The target was the HTH-type transcriptional repressor NsrR from Pseudomonadota.

Target sequence: MQLTSFTDYGLRSLIYLASKQGEICSIKEIAEYYNISLNHLVKVIHKLAQLGYISSSKGKGGGIRLASPPSSIKLGDIIEKLEPNMDIVECFNKDTNRCRITNSCQFKHFIKEASNAFIKTLNNYTLEDAINNKLI

Starting minibinder sequence: GPNFDYEEIFEEVEKSEDAEEVLKKYYFKLKTNKDKDEFIERMMKVLAKYGMDYPMIFLYKLREEDERNQ

This is the structural model for those sequences.
């Protein structure tokens, strides 16, 4: 199981901004720090702004920063909002499901339960925890 | 592709009270997706050069919405 690069770059961007303690940063400096293409990062930043995680200043010399305290931002919520879906197995996706036993399959139930536990576990931690030395 | 002077467009963006309207003005002069994509690419480089993050985010949003409406 692997998160998309979109979600990975979204998490990295939020961690970077959280580590700057609310300072205004530029998209260019984040792209250079992680060696990410500017166009790819702008796409990620647009989604984060759309979701309300960051704000951008309109003025000349403006930039981006976290819109909320890192302590209010749960890690599981970030992943759930950035990942398009959490289809671990074929039968979660009705459009592509080729499993012949879907209607009576208990395995689907167990996998869904595990997926929910993954998000629930991460929601025990915040973005502040992610930048705290106690966890790293 | 579009033969704009992108530094001159930036100067107009910088002087304007409504940078979004300036960017829309030049963007919607273009008719093909190829020219629109080239405009975005070249305008993004200039905006990044001068640290104009908000217009960069807007320009991506504008292109995304335009594509969705096609």
């Amino acid at each position: 199981m692997q998160l998309t690069s979109f979600t990975d770059y979204g998490l990295r961007s939020l961690i970077y901004l959280a580590s700057k303690q609310g300072e205004i940063c530029s998209i260019k400096e984040i792209a250079e720090y992680y060696n990410i293409s500017l166009n790819h990062l702008v796409k990620v930043i647009h989604k984060l702004a759309q979701l309300g995680y960051i704000s951008s200043s309109k003025g000349k010399g403006g930039g981006i920063r976290l819109a909320s305290p890192p302590s209010s931002i749960k890690l599981g919520d970030i992943i759930e909002k950035l990942e398009p879906n959490m289809d671990i197995v074929e039968c979660f996706n009705k459009d592509t499901n080729r499993c012949r036993i879907t209607n009576s399959c208990q395995f689907k139930h167990f996998i869904k339960e595990a997926s929910n536990a993954f998000i629930k576990t991460l929601n025990n931690y915040t973005l502040e925890d992610a930048i705290n030395n106690k966890l790293i | 592709g579009p033969n704009f002077d992108y530094e001159e467009i930036f100067e107009e963006v910088e002087k304007s009270e409504d940078a979004e309207e300036v960017l829309k003005k030049y963007y919607f002069k273009l008719k093909t997706n190829k020219d629109k994509d080239e405009f975005i690419e070249r305008m993004m480089k200039v905006l990044a050069k001068y640290g104009m993050d908000y217009p960069m985010i807007f320009l991506y949003k504008l292109r995304e919405e335009d594509e969705r409406n096609q």

All structures and binding effects described here were computed, not measured.

The first mutant carried A19E, in binder helix 2, where the alanine had no lasting contact with the target. Predicted affinity rose sharply, and the mutant became the current lead. E19 lay against target K58 and hydrogen-bonded to the backbone of target G59, suggesting that the longer, polar side chain anchored this loop. Binder G51 also gained a backbone hydrogen bond to target G61, although binder E14 stopped packing against target K60.

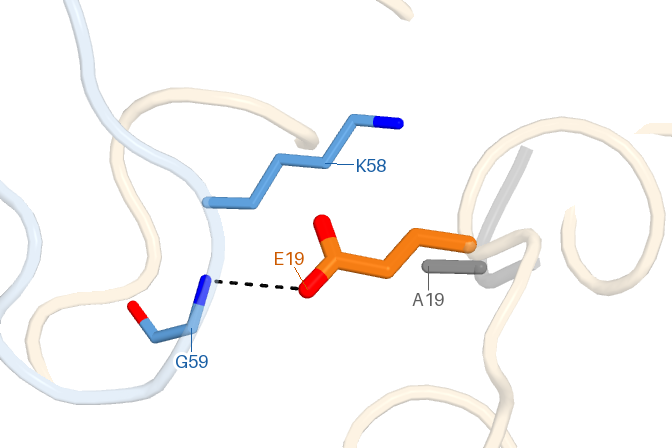
A19E beside target K58 and G59, with the old side chain in gray, the new one in orange and target residues in blue. Dashes in these pictures mark polar contacts in a single prediction; the text follows the consensus of the predictions, so the two can differ.

K45E reversed a charge in helix 3, at a lysine with no stable target contact. Predicted affinity stayed about the same, and the edit was not kept. The glutamate found no partner either, which probably explained the indifference.

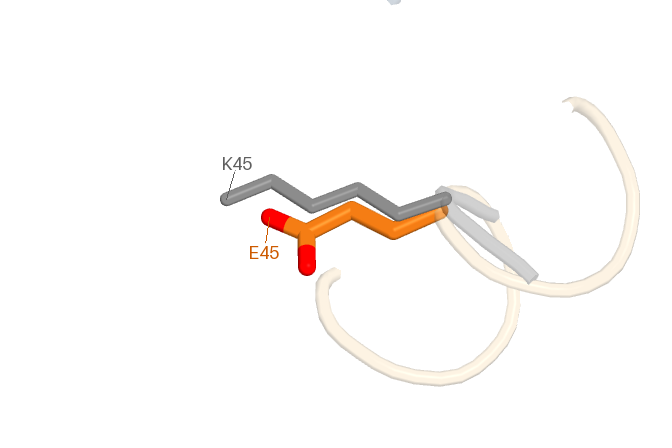
K45E, with no target residue near enough to be drawn.

K49E replaced a helix 3 lysine that grazed target K28. With it in place, the binder was predicted to outbind the current lead, and the edit was carried forward. E49 also only grazed K28, but new backbone hydrogen bonds joined binder Y50 to target G61, and binder G51 to target G62 and G63. Relieving repulsion between the lysines may have let the backbones settle together.

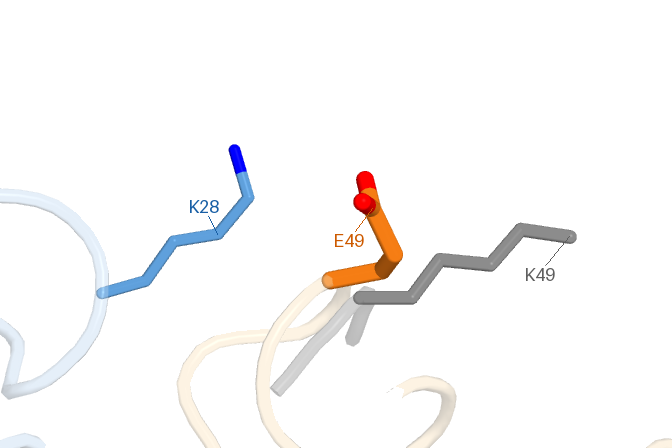
K49E beside target K28.

E19S shortened the side chain that engaged target K58 and G59. The mutant was expected to associate far less readily than the current lead. Serine held no stable contact, binder Y50 left target K60, and binder Y50 and G51 lost their backbone bonds to target G61. Polarity without reach was apparently insufficient.

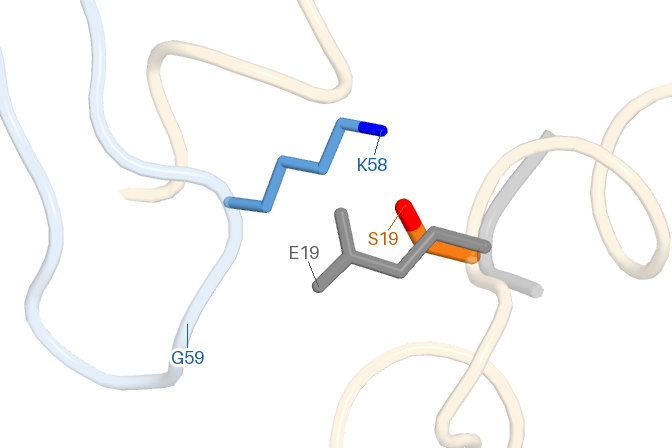
E19S beside target K58 and G59.

A48D altered a helix 3 alanine that rested against target K28 and L38. The edit was very harmful to predicted binding. No reliable pose emerged, so no contacts could be assigned, but a larger, charged group was plausibly hard to bury against the leucine.

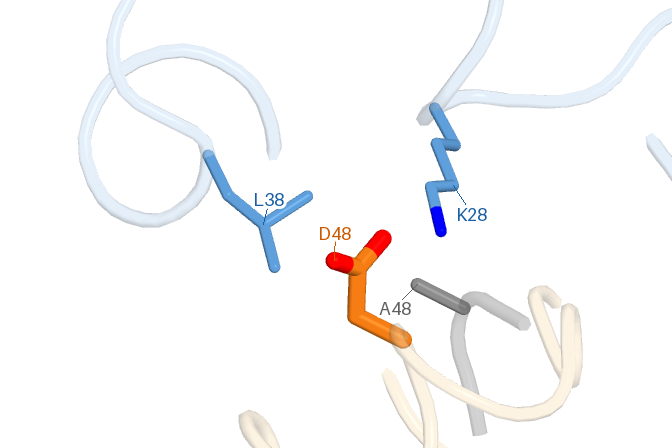
A48D with target K28 and L38.

The next mutant paired E14H, at a helix 1 residue that brushed target K60, with E19K, at the residue holding target K58 and G59. Computed affinity fell steeply. H14 still brushed K60, while K19 only skimmed K58 and had no bond to G59. Binder Y50 and G51 lost the same contacts as with E19S. Removing acids beside a lysine-bearing loop was probably unfavorable, though this mutant could not apportion the loss.

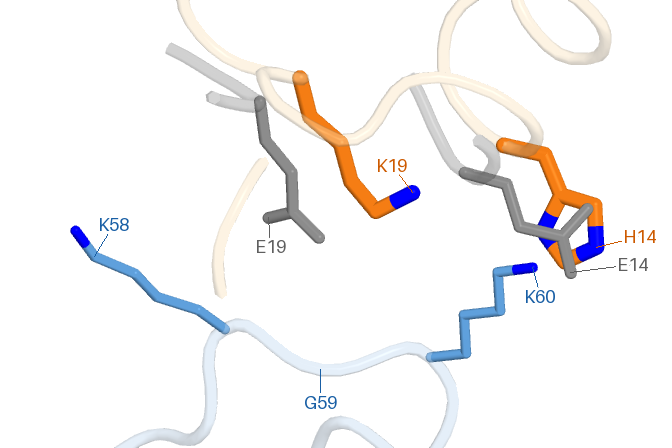
E14H and E19K with target K58, G59 and K60.

Y54D replaced a helix 4 tyrosine lying against target S56 and K58. Predicted affinity went down. D54 touched both residues and added a hydrogen bond to S56, but binder E19 lost its packing against K58, and binder G51 its backbone bond to target G63. The short acid may have supported the loop less well than the ring had.

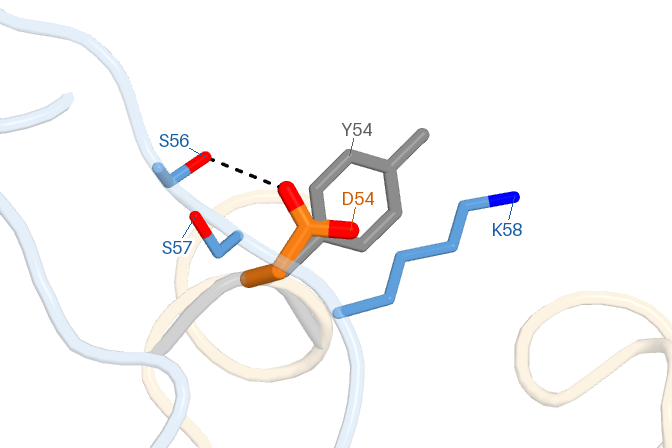
Y54D with target S56, S57 and K58.

E19K was then made alone, again removing the glutamate that held target K58 and G59. The binder was predicted to underperform the current lead by a wide margin. K19 made no lasting contact, and the same contacts of binder Y50 and G51 disappeared. This edit therefore sufficed for a large loss without E14H, probably because lysine has length but cannot accept a hydrogen bond and would repel K58.

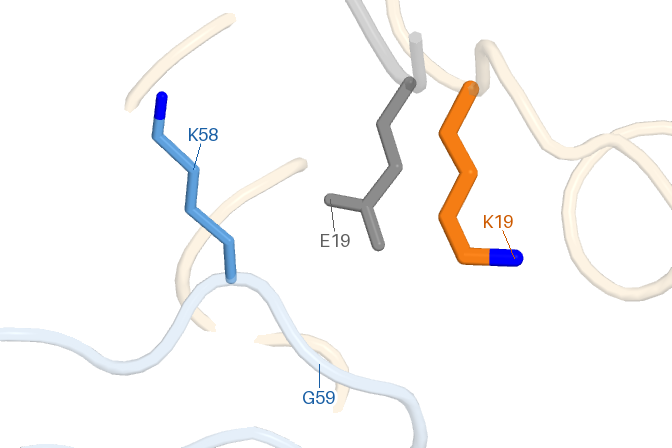
E19K beside target K58 and G59.

G51T added a side chain in the binder loop whose backbone bonded to target G61, G62 and G63. The edit benefited predicted binding and joined the current lead. T51 preserved those bonds and packed against target S26 and G61, so it seemed to fill free space without disturbing the backbone pairing.

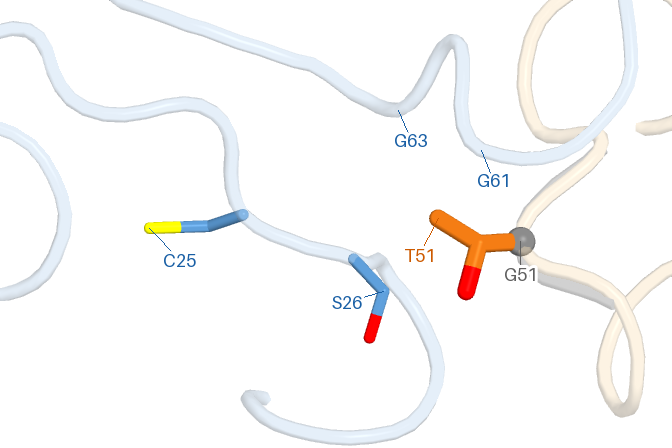
G51T with target C25, S26, G61 and G63.

K45E was tried again on this background, where the lysine still lacked a stable target contact. Modelled affinity hardly moved, and the current lead stood. Binder E14 gained a salt bridge to target K60, but E45 remained unengaged, consistent with a position outside the interface.

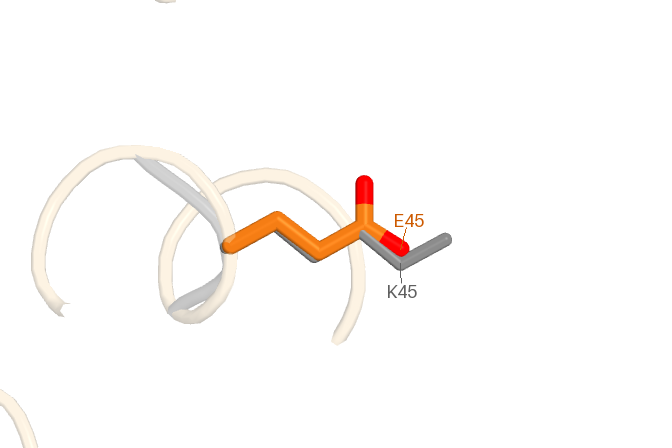
K45E, with no target residue within drawing range.

Y54D and Y60Q together replaced helix 4 tyrosines, the former against target S56, S57 and K58, the latter against target V42, K43 and H46. Predicted affinity dropped greatly. D54 formed a salt bridge with K58, and Q60 hydrogen-bonded to target N39, but binder E19 let go of target K58 and G59, and binder T51 lost its bond to target G63. The new polar contacts apparently could not replace broad packing, although the share due to Y60Q was not isolated.

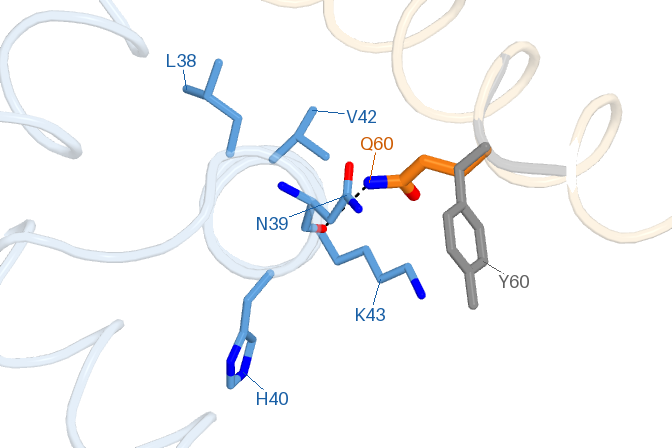
Y60Q with target L38, N39, H40, V42 and K43, the old binder superimposed on the new pose.

E19D kept the charge but trimmed a methylene from the side chain that reached target K58 and G59. The binder was predicted to fall short of the current lead. D19 only grazed K58 and lacked the bond to G59, though binder E14 gained a salt bridge to target K60. Alongside the heavier losses with serine and lysine, this suggested that both charge and length mattered.

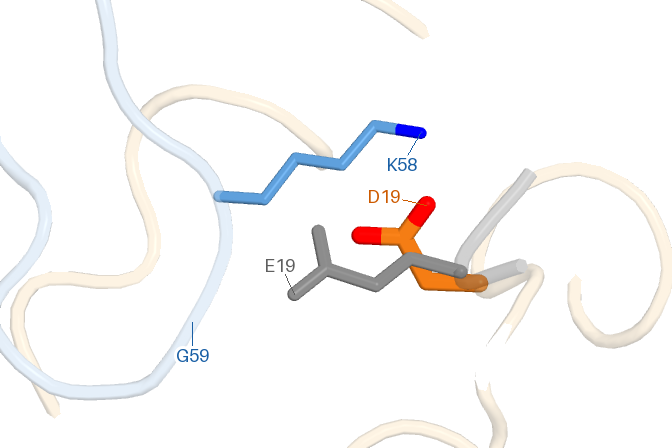
E19D beside target K58 and G59.

D53M changed a helix 4 aspartate that sat among target S26, I27, G63 and I64 and hydrogen-bonded to the I27 backbone. The mutant was expected to associate much less readily than the current lead. The pose shifted, placing M53 against target I27, V42, I45 and H46. Binder F10 and E11 picked up target K60, but binder M44 left V42, and binder E19 traded its earlier contacts for a salt bridge to target K58. The aspartate's hydrogen bond had probably helped fix the binder's position.

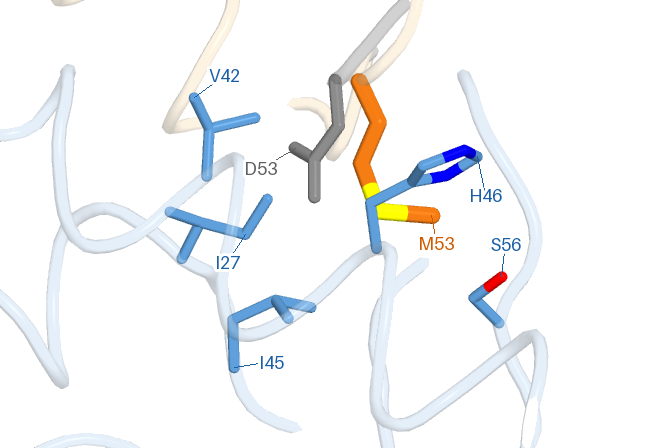
D53M with target I27, V42, I45, H46 and S56, the old binder superimposed on the new pose.

K61N replaced a helix 4 lysine in glancing contact with target H46. It was of little consequence for predicted binding and was not kept. N61 packed against H46 and hydrogen-bonded to it, a gain perhaps offset by the cost of displacing water.

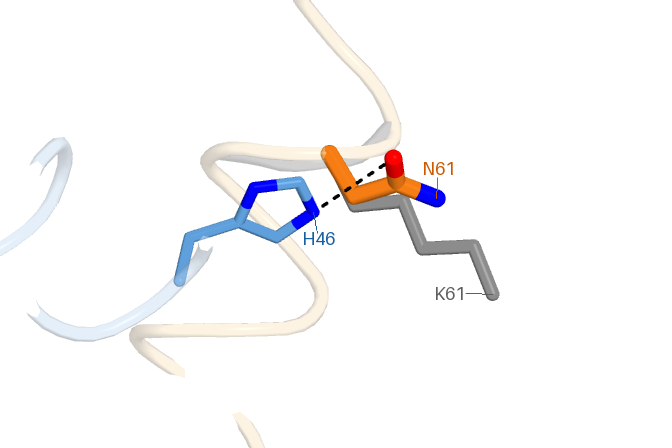
K61N beside target H46.

F10A and Y54R were introduced together, at a helix 1 phenylalanine that skimmed target K60 and at the tyrosine covering target S56, S57 and K58. Computed affinity increased, and both edits entered the current lead. A10 had no stable contact, while R54 kept the tyrosine's partners. Binder E11 gained a salt bridge to K60, and binder E14 a hydrogen bond to K58 and packing against target G59, as binder E19 and M52 lost their contacts with G59. The smaller alanine may have let helix 1 approach while the long arginine preserved packing, but neither edit could be credited alone.

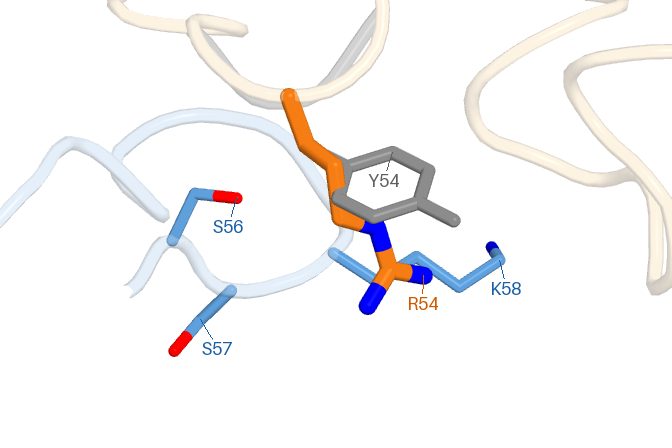
Y54R with target S56, S57 and K58.

M52R altered a binder loop methionine that lay against target K60. The binder was predicted to trail the current lead considerably. R52 contacted target G59 and K60, and binder D53 gained a backbone bond to target G62, but the newly acquired contacts of binder E11 and E14 vanished. A positive charge beside K60 probably unsettled that arrangement.

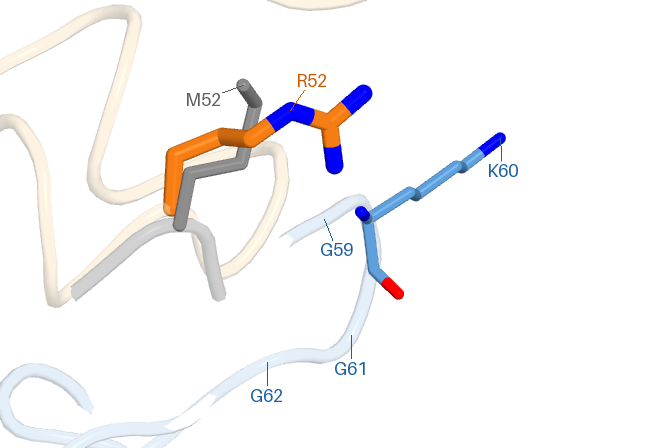
M52R with target G59, K60, G61 and G62.

Y50E replaced a helix 3 tyrosine that packed against target K60 and bonded through its backbone to target G61. Predicted affinity was essentially unchanged, and the edit was not kept. E50 retained both interactions, although binder E14 lost its packing against target G59 and its bond to the K60 backbone. The main chain seemed to matter more here than the ring.

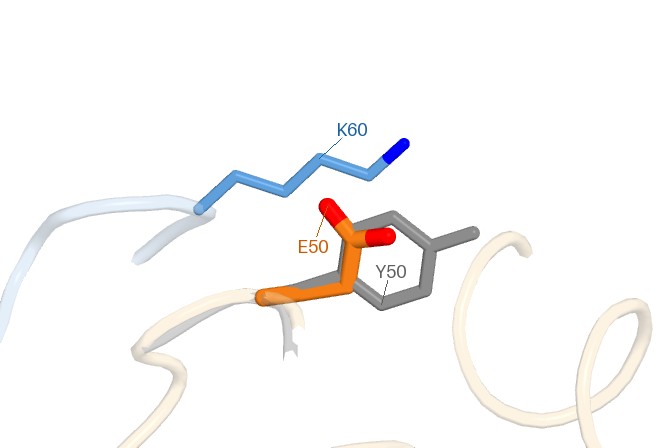
Y50E beside target K60.

The best design overall combined F10A, A19E, K49E, G51T and Y54R. Its interface was modelled with confidence, and it was predicted to bind far better than the starting design.

Final sequence: GPNFDYEEIAEEVEKSEDEEEVLKKYYFKLKTNKDKDEFIERMMKVLAEYTMDRPMIFLYKLREEDERNQ

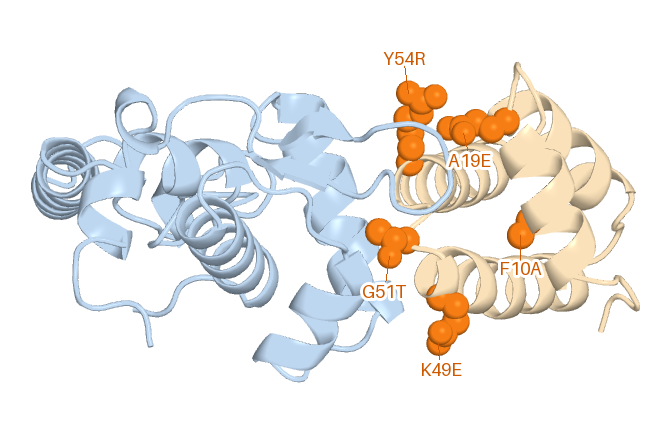
The final complex, with the target in pale blue, the binder in pale orange and the side chains that differ from the start as orange spheres.

The predictions favored a binder that paired its backbone with target G61 to G63 through positions 50 and 51, with threonine at 51 adding packing, and that placed acids near the target's lysines. In the final model, binder E11 and E14 engaged target K60, and binder E49 formed a salt bridge with target K28. Glutamate was the best residue tried at binder position 19, although it no longer made a steady contact in that model. The predictions also favored a small alanine at binder position 48, uncharged methionine at 52, aspartate at 53 to bond with the target I27 backbone, and a large side chain at 54 to cover target S56 to K58. Binder M44, M56, I57 and Y60 supplied hydrophobic packing along the target helix from L38 to H46, though none was varied alone.

Binder positions 45, 50 and 61 tolerated the edits tried. The predictions disfavored a shorter or basic residue at 19, aspartate at 48 or 54, arginine at 52 and methionine at 53, and they did not reward a new hydrogen bond or salt bridge that came at the expense of the binder's hold on the target's K58 to G63 loop.